The target was the HTH OST-type domain of putative zinc finger CCCH domain-containing protein 51 from japonica rice: SLSKLDMEIRELLIGIPPPVAVDRLPSMYFEKYGKPLRPDGWLTESQQHGRTGCSLTSLLMGLNTIRVVEREHGQYHVVLVE

The starting design was a 74-residue minibinder with two helices: MPVAGMTPAELRREIERLFPILLGLDQEHRRLEREAAESGDSGERRRLEREAERAEREYERILARYRRVFRAAA

Predicted complex (target, then binder):
């Protein structure tokens, strides 16, 4: 569920200097939890191809524990919200 | 439009509509804060800080709606 993902992302980011690049999150998540960080199960009941990076950022934007920011060069990062 | 009355298709379109708005508001807020920090005039700095506060409030309002729409669509 989204609540579980919220907690997992929070625990993943605790102790890591902010901000953290969104592109780094899938490998970090897999390393810590042994499962893929995939947007498919959260938004993609419709068929959406070629938008995987946007789908992950869209998922993360929906979480309560983090804020998604856009850094220079169009790169997305996350920071923990108190 | 209230989130409770939206169809699944409408919810997905709203998520797609709101996403770039949120990114734009975050960029505007950061730009305004940077300009305020660089301003040598205290009146201009305070004006820019007020504009930055308005952008942050709008960001939070839109984000609250995004989260409600996203939860309803999930």
């Amino acid at each position: 569920s989204l609540s579980k993902l919220d907690m997992e992302i929070r625990e993943l980011l605790i102790g890591i200097p902010p901000p953290v690049a969104v592109d780094r999150l899938p490998s970090m998540y897999f390393e810590k939890y042994g499962k893929p960080l995939r947007p498919d199960g959260w938004l993609t009941e419709s068929q959406q191809h070629g938008r995987t990076g946007c789908s992950l950022t869209s998922l993360l934007m929906g979480l309560n524990t983090i804020r998604v920011v856009e850094r220079e060069h169009g790169q997305y990062h996350v920071v923990l919200v108190e | 439009m209230p989130v409770a009355g939206m169809t699944p298709a409408e919810l997905r379109r709203e998520i797609e509509r709101l996403f770039p708005i949120l990114l734009g508001l975050d960029q505007e807020h950061r730009r305004l804060e940077r300009e305020a920090a660089e301003s040598g005039d205290s009146g201009e700095r305070r004006r820019l800080e007020r504009e930055a506060e308005r952008a942050e409030r709008e960001y939070e309002r839109i984000l609250a709606r995004y989260r409600r729409v996203f939860r309803a669509a999930a």

The site spanned a target helix carrying Ser58, Met61 and Gly62, and strands carrying Arg67, Glu70 and Tyr76. The binder's first helix set Phe19, Leu22 and Leu23 around target Met61 and turned polar residues toward the strands. Its second helix covered target Gly62 and reached target Leu2. Every structure and binding outcome here came from computation, with nothing measured.

Predicted binding after p.Phe70Ile was better than that of the starting design. In the second helix, Phe70 had rested against target Leu2, Leu59 and Gly62, whereas isoleucine only brushed target Leu2, Ser58 and Gly62. A smaller hydrophobic group may have fitted more easily, though the contacts alone did not explain the gain. This mutant became the working design.

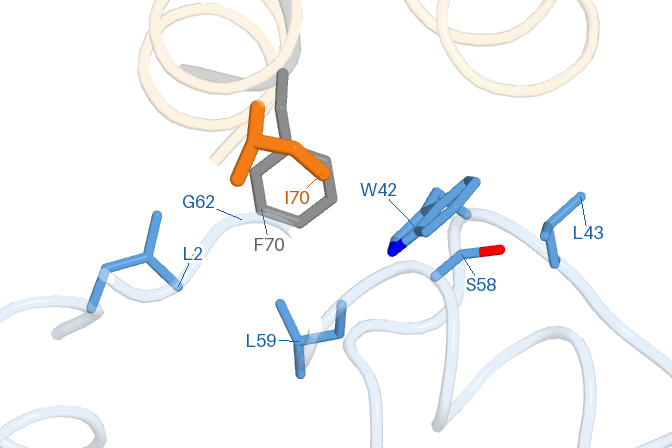
The p.Phe70Ile swap, with the old side chain gray, the new one orange, and target residues including Leu2, Leu59 and Gly62 blue. The close-ups each come from a single predicted structure, whose polar contacts are dashed; the description keeps to bonds found in a majority of the models.

With p.Phe19Trp + p.Arg67His applied, modelled binding was greatly reduced, and the binder could not be placed reliably. Binder Phe19 had nestled among target Thr57, Ser58, Met61 and Tyr76, while binder Arg67 had hydrogen-bonded to the target's Leu63 backbone and Asn64. Tryptophan may have been too bulky, or histidine too short.

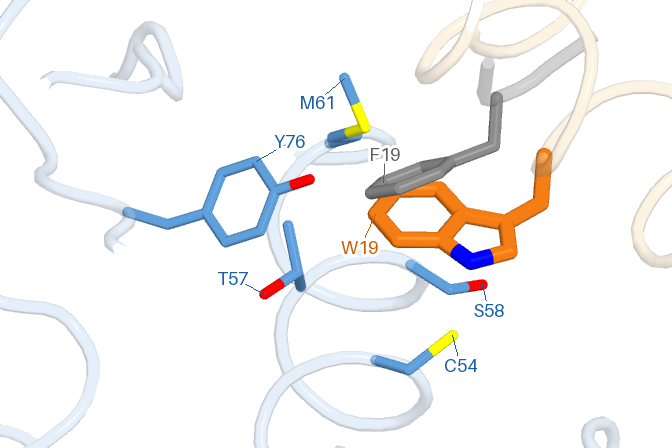
The p.Phe19Trp swap beside target Thr57, Ser58, Met61 and Tyr76.

Swapping in p.Pro20Arg + p.Asp26Glu + p.Ala73Tyr left predicted binding about level with the working design. Binder position 20 made no lasting contact either way. Glu26 preserved the salt bridge to target Arg67 and reached target Val69, while Tyr73, unlike alanine, met target Leu43, Gly53 and Cys54 and hydrogen-bonded to target Gln47. The extra contacts brought no net benefit, and the swaps were dropped.

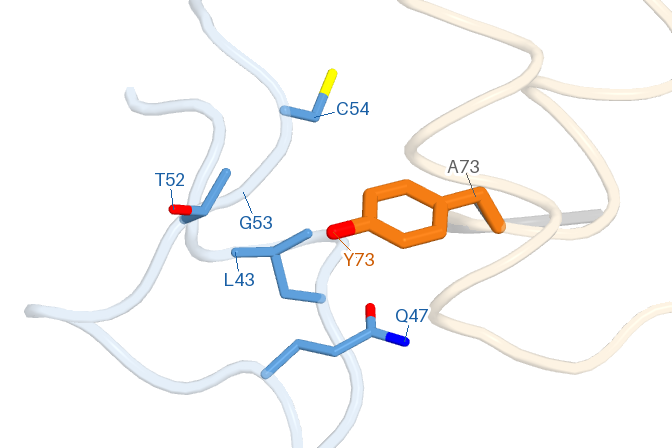
The p.Ala73Tyr swap near target Leu43, Gln47 and Cys54, with the old binder overlaid on the new pose.

Bearing p.Asp26Glu alone, the binder was predicted, with some doubt, to bind less strongly. The longer acid touched target Val69 but no longer paired with target Arg67, which also lost its contact with binder Tyr59. Preserving a charge did not guarantee preserving its salt bridge, and Asp26 stayed.

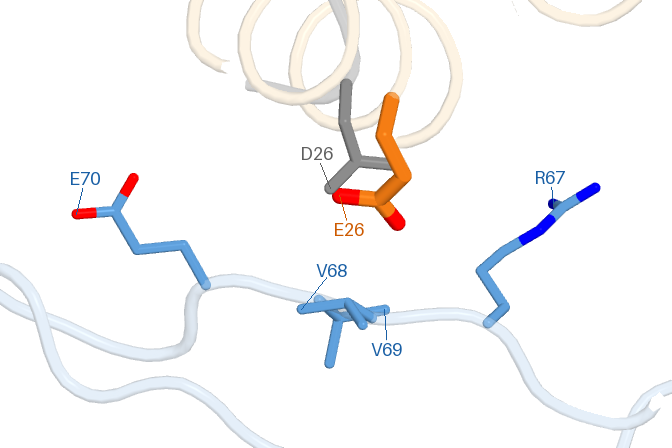
The p.Asp26Glu swap beside target Arg67 and Val69.

The combination p.Glu16Leu + p.Leu23Arg + p.Arg30Asn made a far looser binder in the model, with no dependable docking arrangement. Binder Glu16 had only grazed target Gln48, but Leu23 had lain against target Met61 and Tyr76, and Arg30 had hydrogen-bonded to the target's Glu70 backbone. Placing a charge in a hydrophobic contact, or shortening a hydrogen-bond donor, could each have been costly.

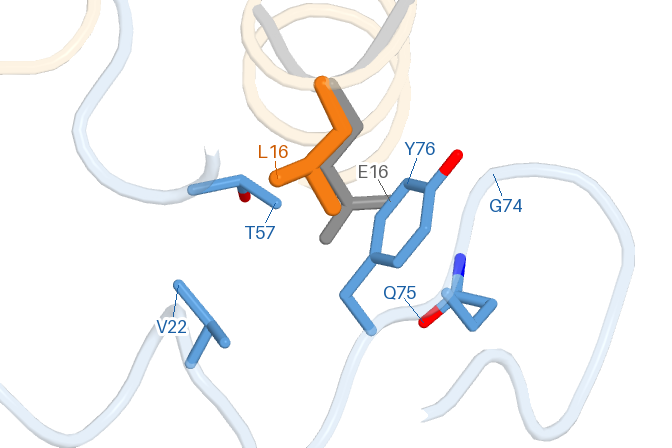
The p.Glu16Leu swap with target Thr57, Gln75 and Tyr76, the old binder superimposed on the new pose.

Next came p.Asp26Leu + p.Gln27Arg, which helped predicted binding. Leu26 traded the salt bridge to target Arg67 for light contact with target Met61 and Val68, and binder Glu60 replaced Glu56 as that arginine's partner. Arg27 turned a hydrogen bond with target Glu70 into a salt bridge and also hydrogen-bonded to target Tyr76. Either the charge pairing or the hydrophobic surface may have helped, and both swaps entered the working design.

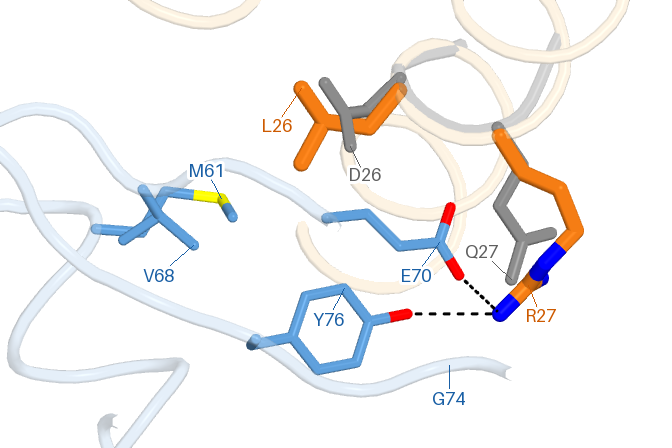
The p.Asp26Leu + p.Gln27Arg swaps near target Met61, Val68, Glu70 and Tyr76, with the old binder overlaid on the new pose.

Computed binding after p.Tyr59Asn + p.Tyr66Trp was far worse than that of the working design, and no trustworthy complex emerged. In the second helix, Tyr59 had skimmed the target, while Tyr66 had covered target Met61 and Gly62 and hydrogen-bonded to target Ser58. Tryptophan lacks that hydroxyl and needs more room, a plausible cause, although the swaps were not separated.

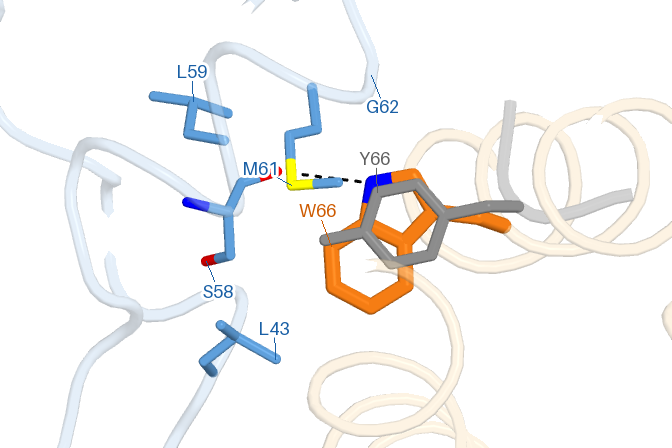
The p.Tyr66Trp swap beside target Ser58, Met61 and Gly62.

With p.Arg30Glu + p.Glu60Asp + p.Leu63Phe applied, expected binding fell steeply and the binder's placement became uncertain. Binder Arg30 had hydrogen-bonded to the target's Arg71 backbone, which a glutamate side chain cannot ordinarily do. The shorter Asp60 may also have missed the salt bridge to target Arg67, and Phe63 may have crowded target Met61, which leucine had just touched.

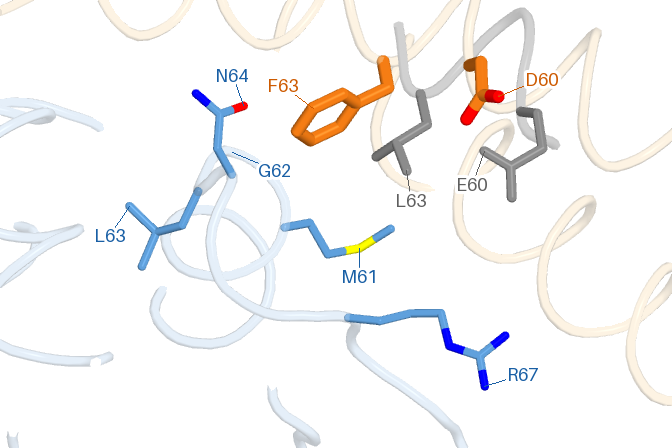
The p.Glu60Asp + p.Leu63Phe swaps near target Met61, Asn64 and Arg67.

Swapping in p.Arg12Phe + p.Phe19Lys + p.Ile70Phe gave a weaker predicted binder. Phe12 leaned on target Glu45, Ser46 and Arg51, where arginine had skirted the nearby loop, and Phe70 spread onto target Leu2, Leu43 and Cys54. Lys19 hydrogen-bonded to target Ser58 but gave up the ring's contacts with target Cys54 and Thr57. That loss, the added bulk at position 70, or hydrogen bonds lost elsewhere may have outweighed the new contacts.

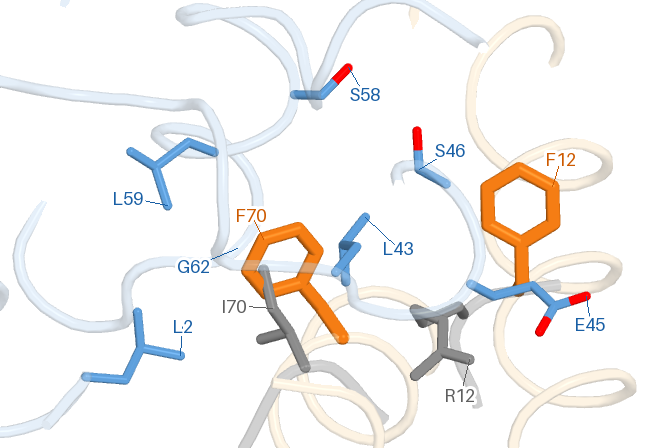
The p.Arg12Phe + p.Ile70Phe swaps with target Leu2, Glu45, Ser46 and Leu59.

Bearing p.His29Arg + p.Ala36Ile + p.Ala73Tyr, the binder was predicted to bind more strongly. None of these positions had consistently touched the target. Tyr73 now settled against target Trp42, as did binder Ile15, while Ile36 stayed clear and Arg29 sat near the like-charged target Arg67. Covering the tryptophan seemed the likeliest benefit, but no mutant isolated it. All three swaps joined the working design.

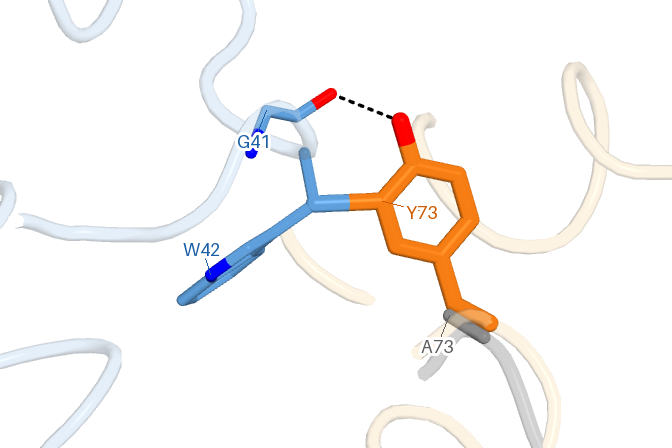
The p.Ala73Tyr swap beside target Gly41 and Trp42.

The set p.Arg12Lys + p.Leu26Val + p.Arg30Phe made the modelled binder neither tighter nor looser. Lys12 replaced glancing contacts with a salt bridge to target Glu45 and a hydrogen bond to the target's Leu43 backbone. Val26 shifted from target Met61 and Val68 to Val69, Glu70 and Tyr76. Phe30 still lay along target Glu70 and Arg71 but lacked the backbone hydrogen bond, and binder Arg27 lost its salt bridge. Gains and losses apparently cancelled, and the working design stood.

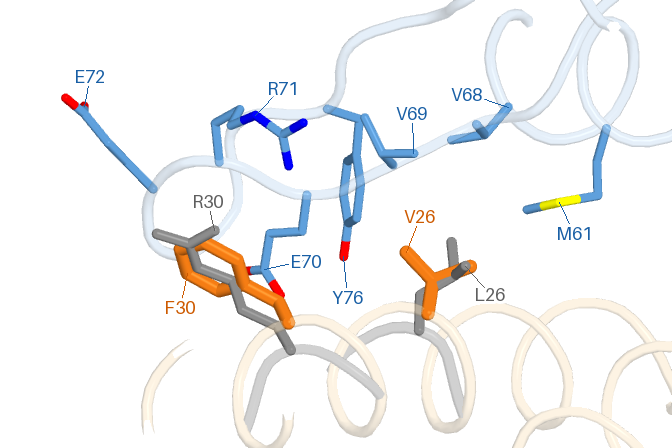
The p.Leu26Val + p.Arg30Phe swaps near target Val69, Glu70, Arg71 and Tyr76.

Then came p.Phe19Leu, which hurt predicted binding. The first-helix ring had spanned target Cys54, Thr57, Ser58 and Met61, whereas leucine reached only Ser58, and binder Leu22 also slipped off target Met61. Hydrophobicity alone seemed insufficient on a patch suited to a broad, flat side chain.

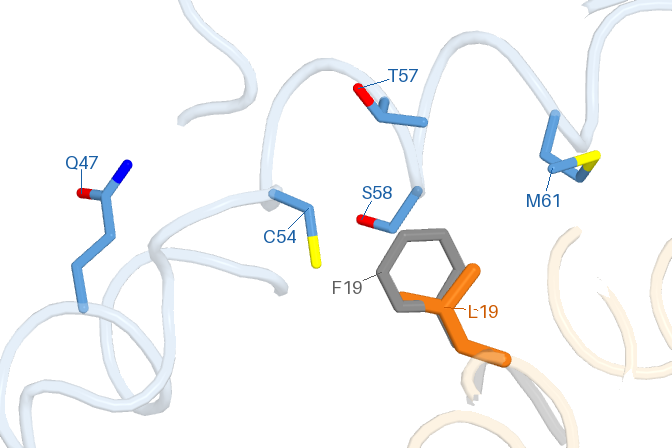
The p.Phe19Leu swap beside target Cys54, Thr57, Ser58 and Met61.

Predicted binding after p.Arg67Ile was far worse than that of the working design. Binder Arg67 had lain over target Gly62 and hydrogen-bonded to the target's Leu63 backbone, while isoleucine made only faint contact there. Backbone carbonyls are exposed where a helix ends, so losing a long, positively charged donor probably mattered.

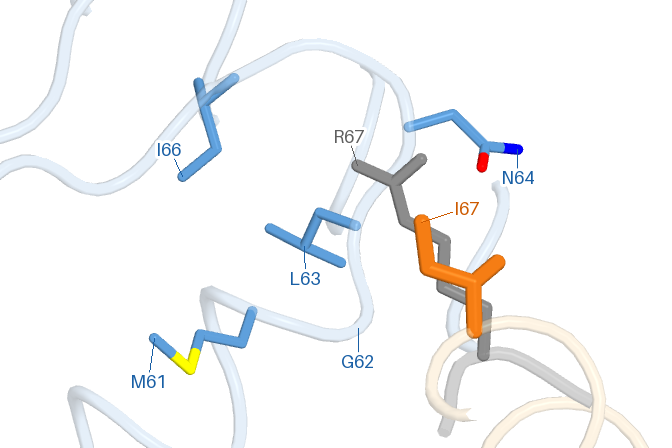
The p.Arg67Ile swap near target Gly62, Leu63 and Asn64.

With p.Ile15Met + p.Ile70Trp + p.Ala74Tyr applied, computed binding was reduced. Trp70 hydrogen-bonded to the target's Leu59 backbone, and Tyr74 kept alanine's contact with target Leu2 while hydrogen-bonding to target Trp42. However, Met15 scarcely reached that tryptophan, binder positions 70 and 73 left it, and binder Arg71 lost target Leu2 and Gly62. The larger rings may have displaced useful neighbours.

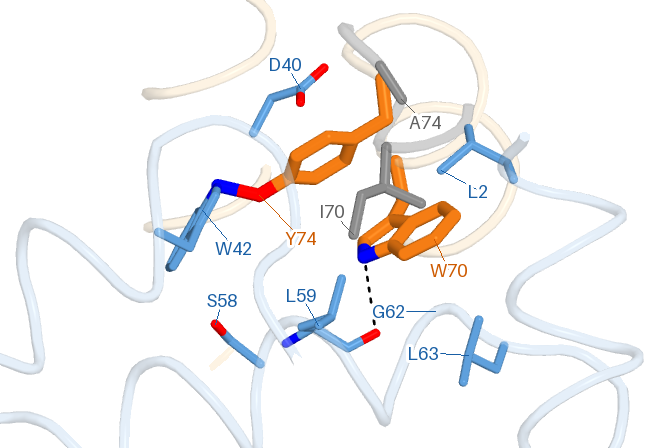
The p.Ile70Trp + p.Ala74Tyr swaps with target Leu2, Trp42 and Leu59.

Swapping in p.Leu22Trp gave a much weaker predicted binder, without a well-defined bound position. Binder Leu22 had pressed against target Met61 from the first helix. The large, rigid indole presumably could not fit so close to the centre of the interface.

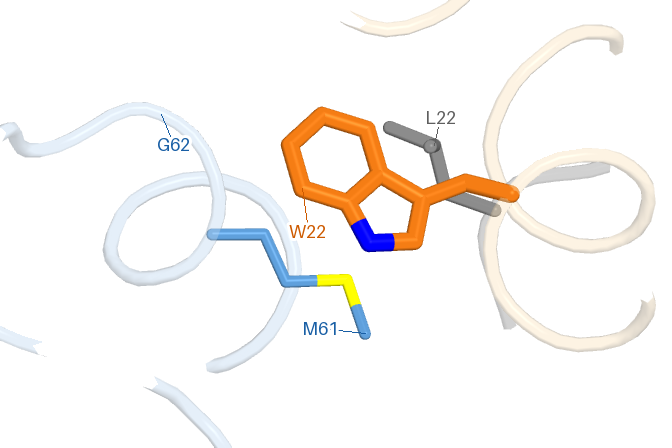
The p.Leu22Trp swap beside target Met61 and Gly62.

Bearing p.Phe19His + p.Arg27Glu, the binder was expected to bind far less strongly. Of phenylalanine's partners, the smaller, more polar His19 retained only target Ser58. Glu27 made a backbone hydrogen bond to target Glu70, but set acid beside acid where arginine had formed a salt bridge, and it lost target His73. Poorer coverage and charge repulsion could both have contributed.

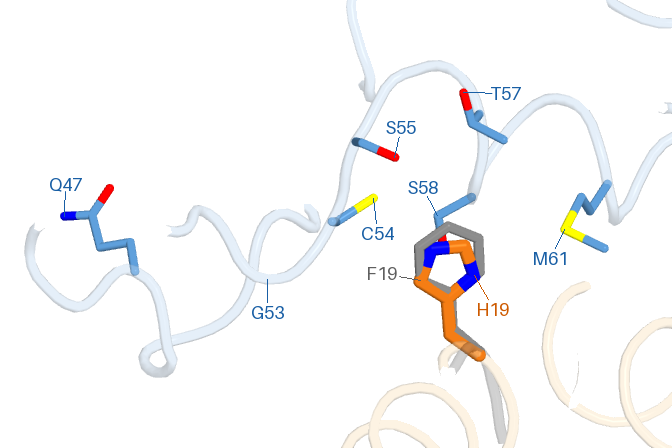
The p.Phe19His swap near target Cys54, Thr57, Ser58 and Met61.

The combination p.Leu23Phe + p.Leu26Trp + p.Tyr73His made the modelled binder far looser than the working design, leaving its orientation unresolved. Binder Leu23 had met target Tyr76, Leu26 had met target Met61 and Val68, and Tyr73 had covered target Trp42. Two larger rings may have overfilled the first helix's contact face, while histidine offered less hydrophobic surface.

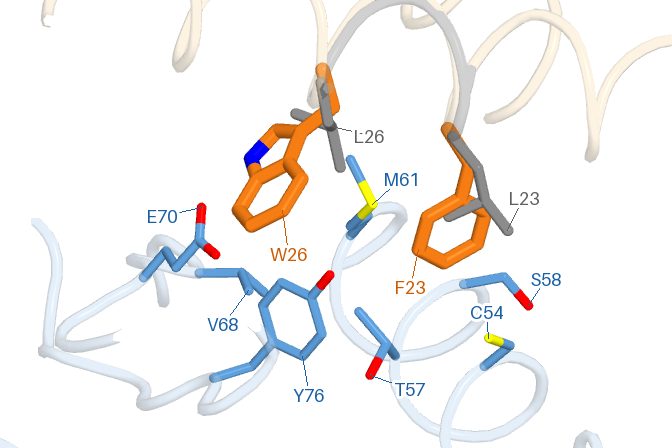
The p.Leu23Phe + p.Leu26Trp swaps near target Met61, Val68 and Tyr76, with the old binder superimposed on the new pose.

The best design overall carried p.Asp26Leu + p.Gln27Arg + p.His29Arg + p.Ala36Ile + p.Phe70Ile + p.Ala73Tyr. It was predicted to bind far better than the start, with moderate confidence in its modelled interface.

Its sequence was: MPVAGMTPAELRREIERLFPILLGLLRERRRLEREIAESGDSGERRRLEREAERAEREYERILARYRRVIRAYA

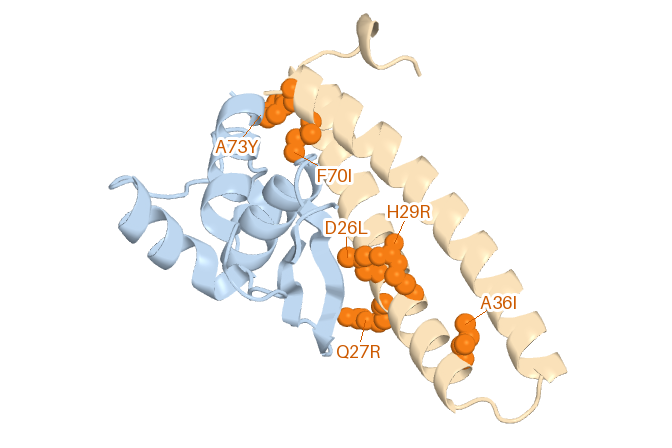
The whole final complex, with the target pale blue, the binder pale orange and side chains that differ from the start as orange spheres.

The predictions favored a closely fitted hydrophobic centre around target Met61 and Tyr76, made from binder Phe19, Leu22, Leu23, Leu26 and Tyr66. Single swaps supported phenylalanine over leucine at position 19 and leucine over tryptophan at 22, while valine was tolerated at 26 in one combination. Toward target Leu2 and Trp42, they favored a compact isoleucine at binder position 70 and, less certainly, tyrosine at 73.

Around that centre, they favored long, positively charged donors: most clearly binder Arg67 for the target's Leu63 backbone and, on evidence from combined swaps, Arg27 for target Glu70. The changes to avoid were tryptophans in the closely fitted positions, charged or polar residues at binder positions 19 and 23, and acids facing target Glu70. Extra contacts were a poor guide when they came at the expense of existing ones.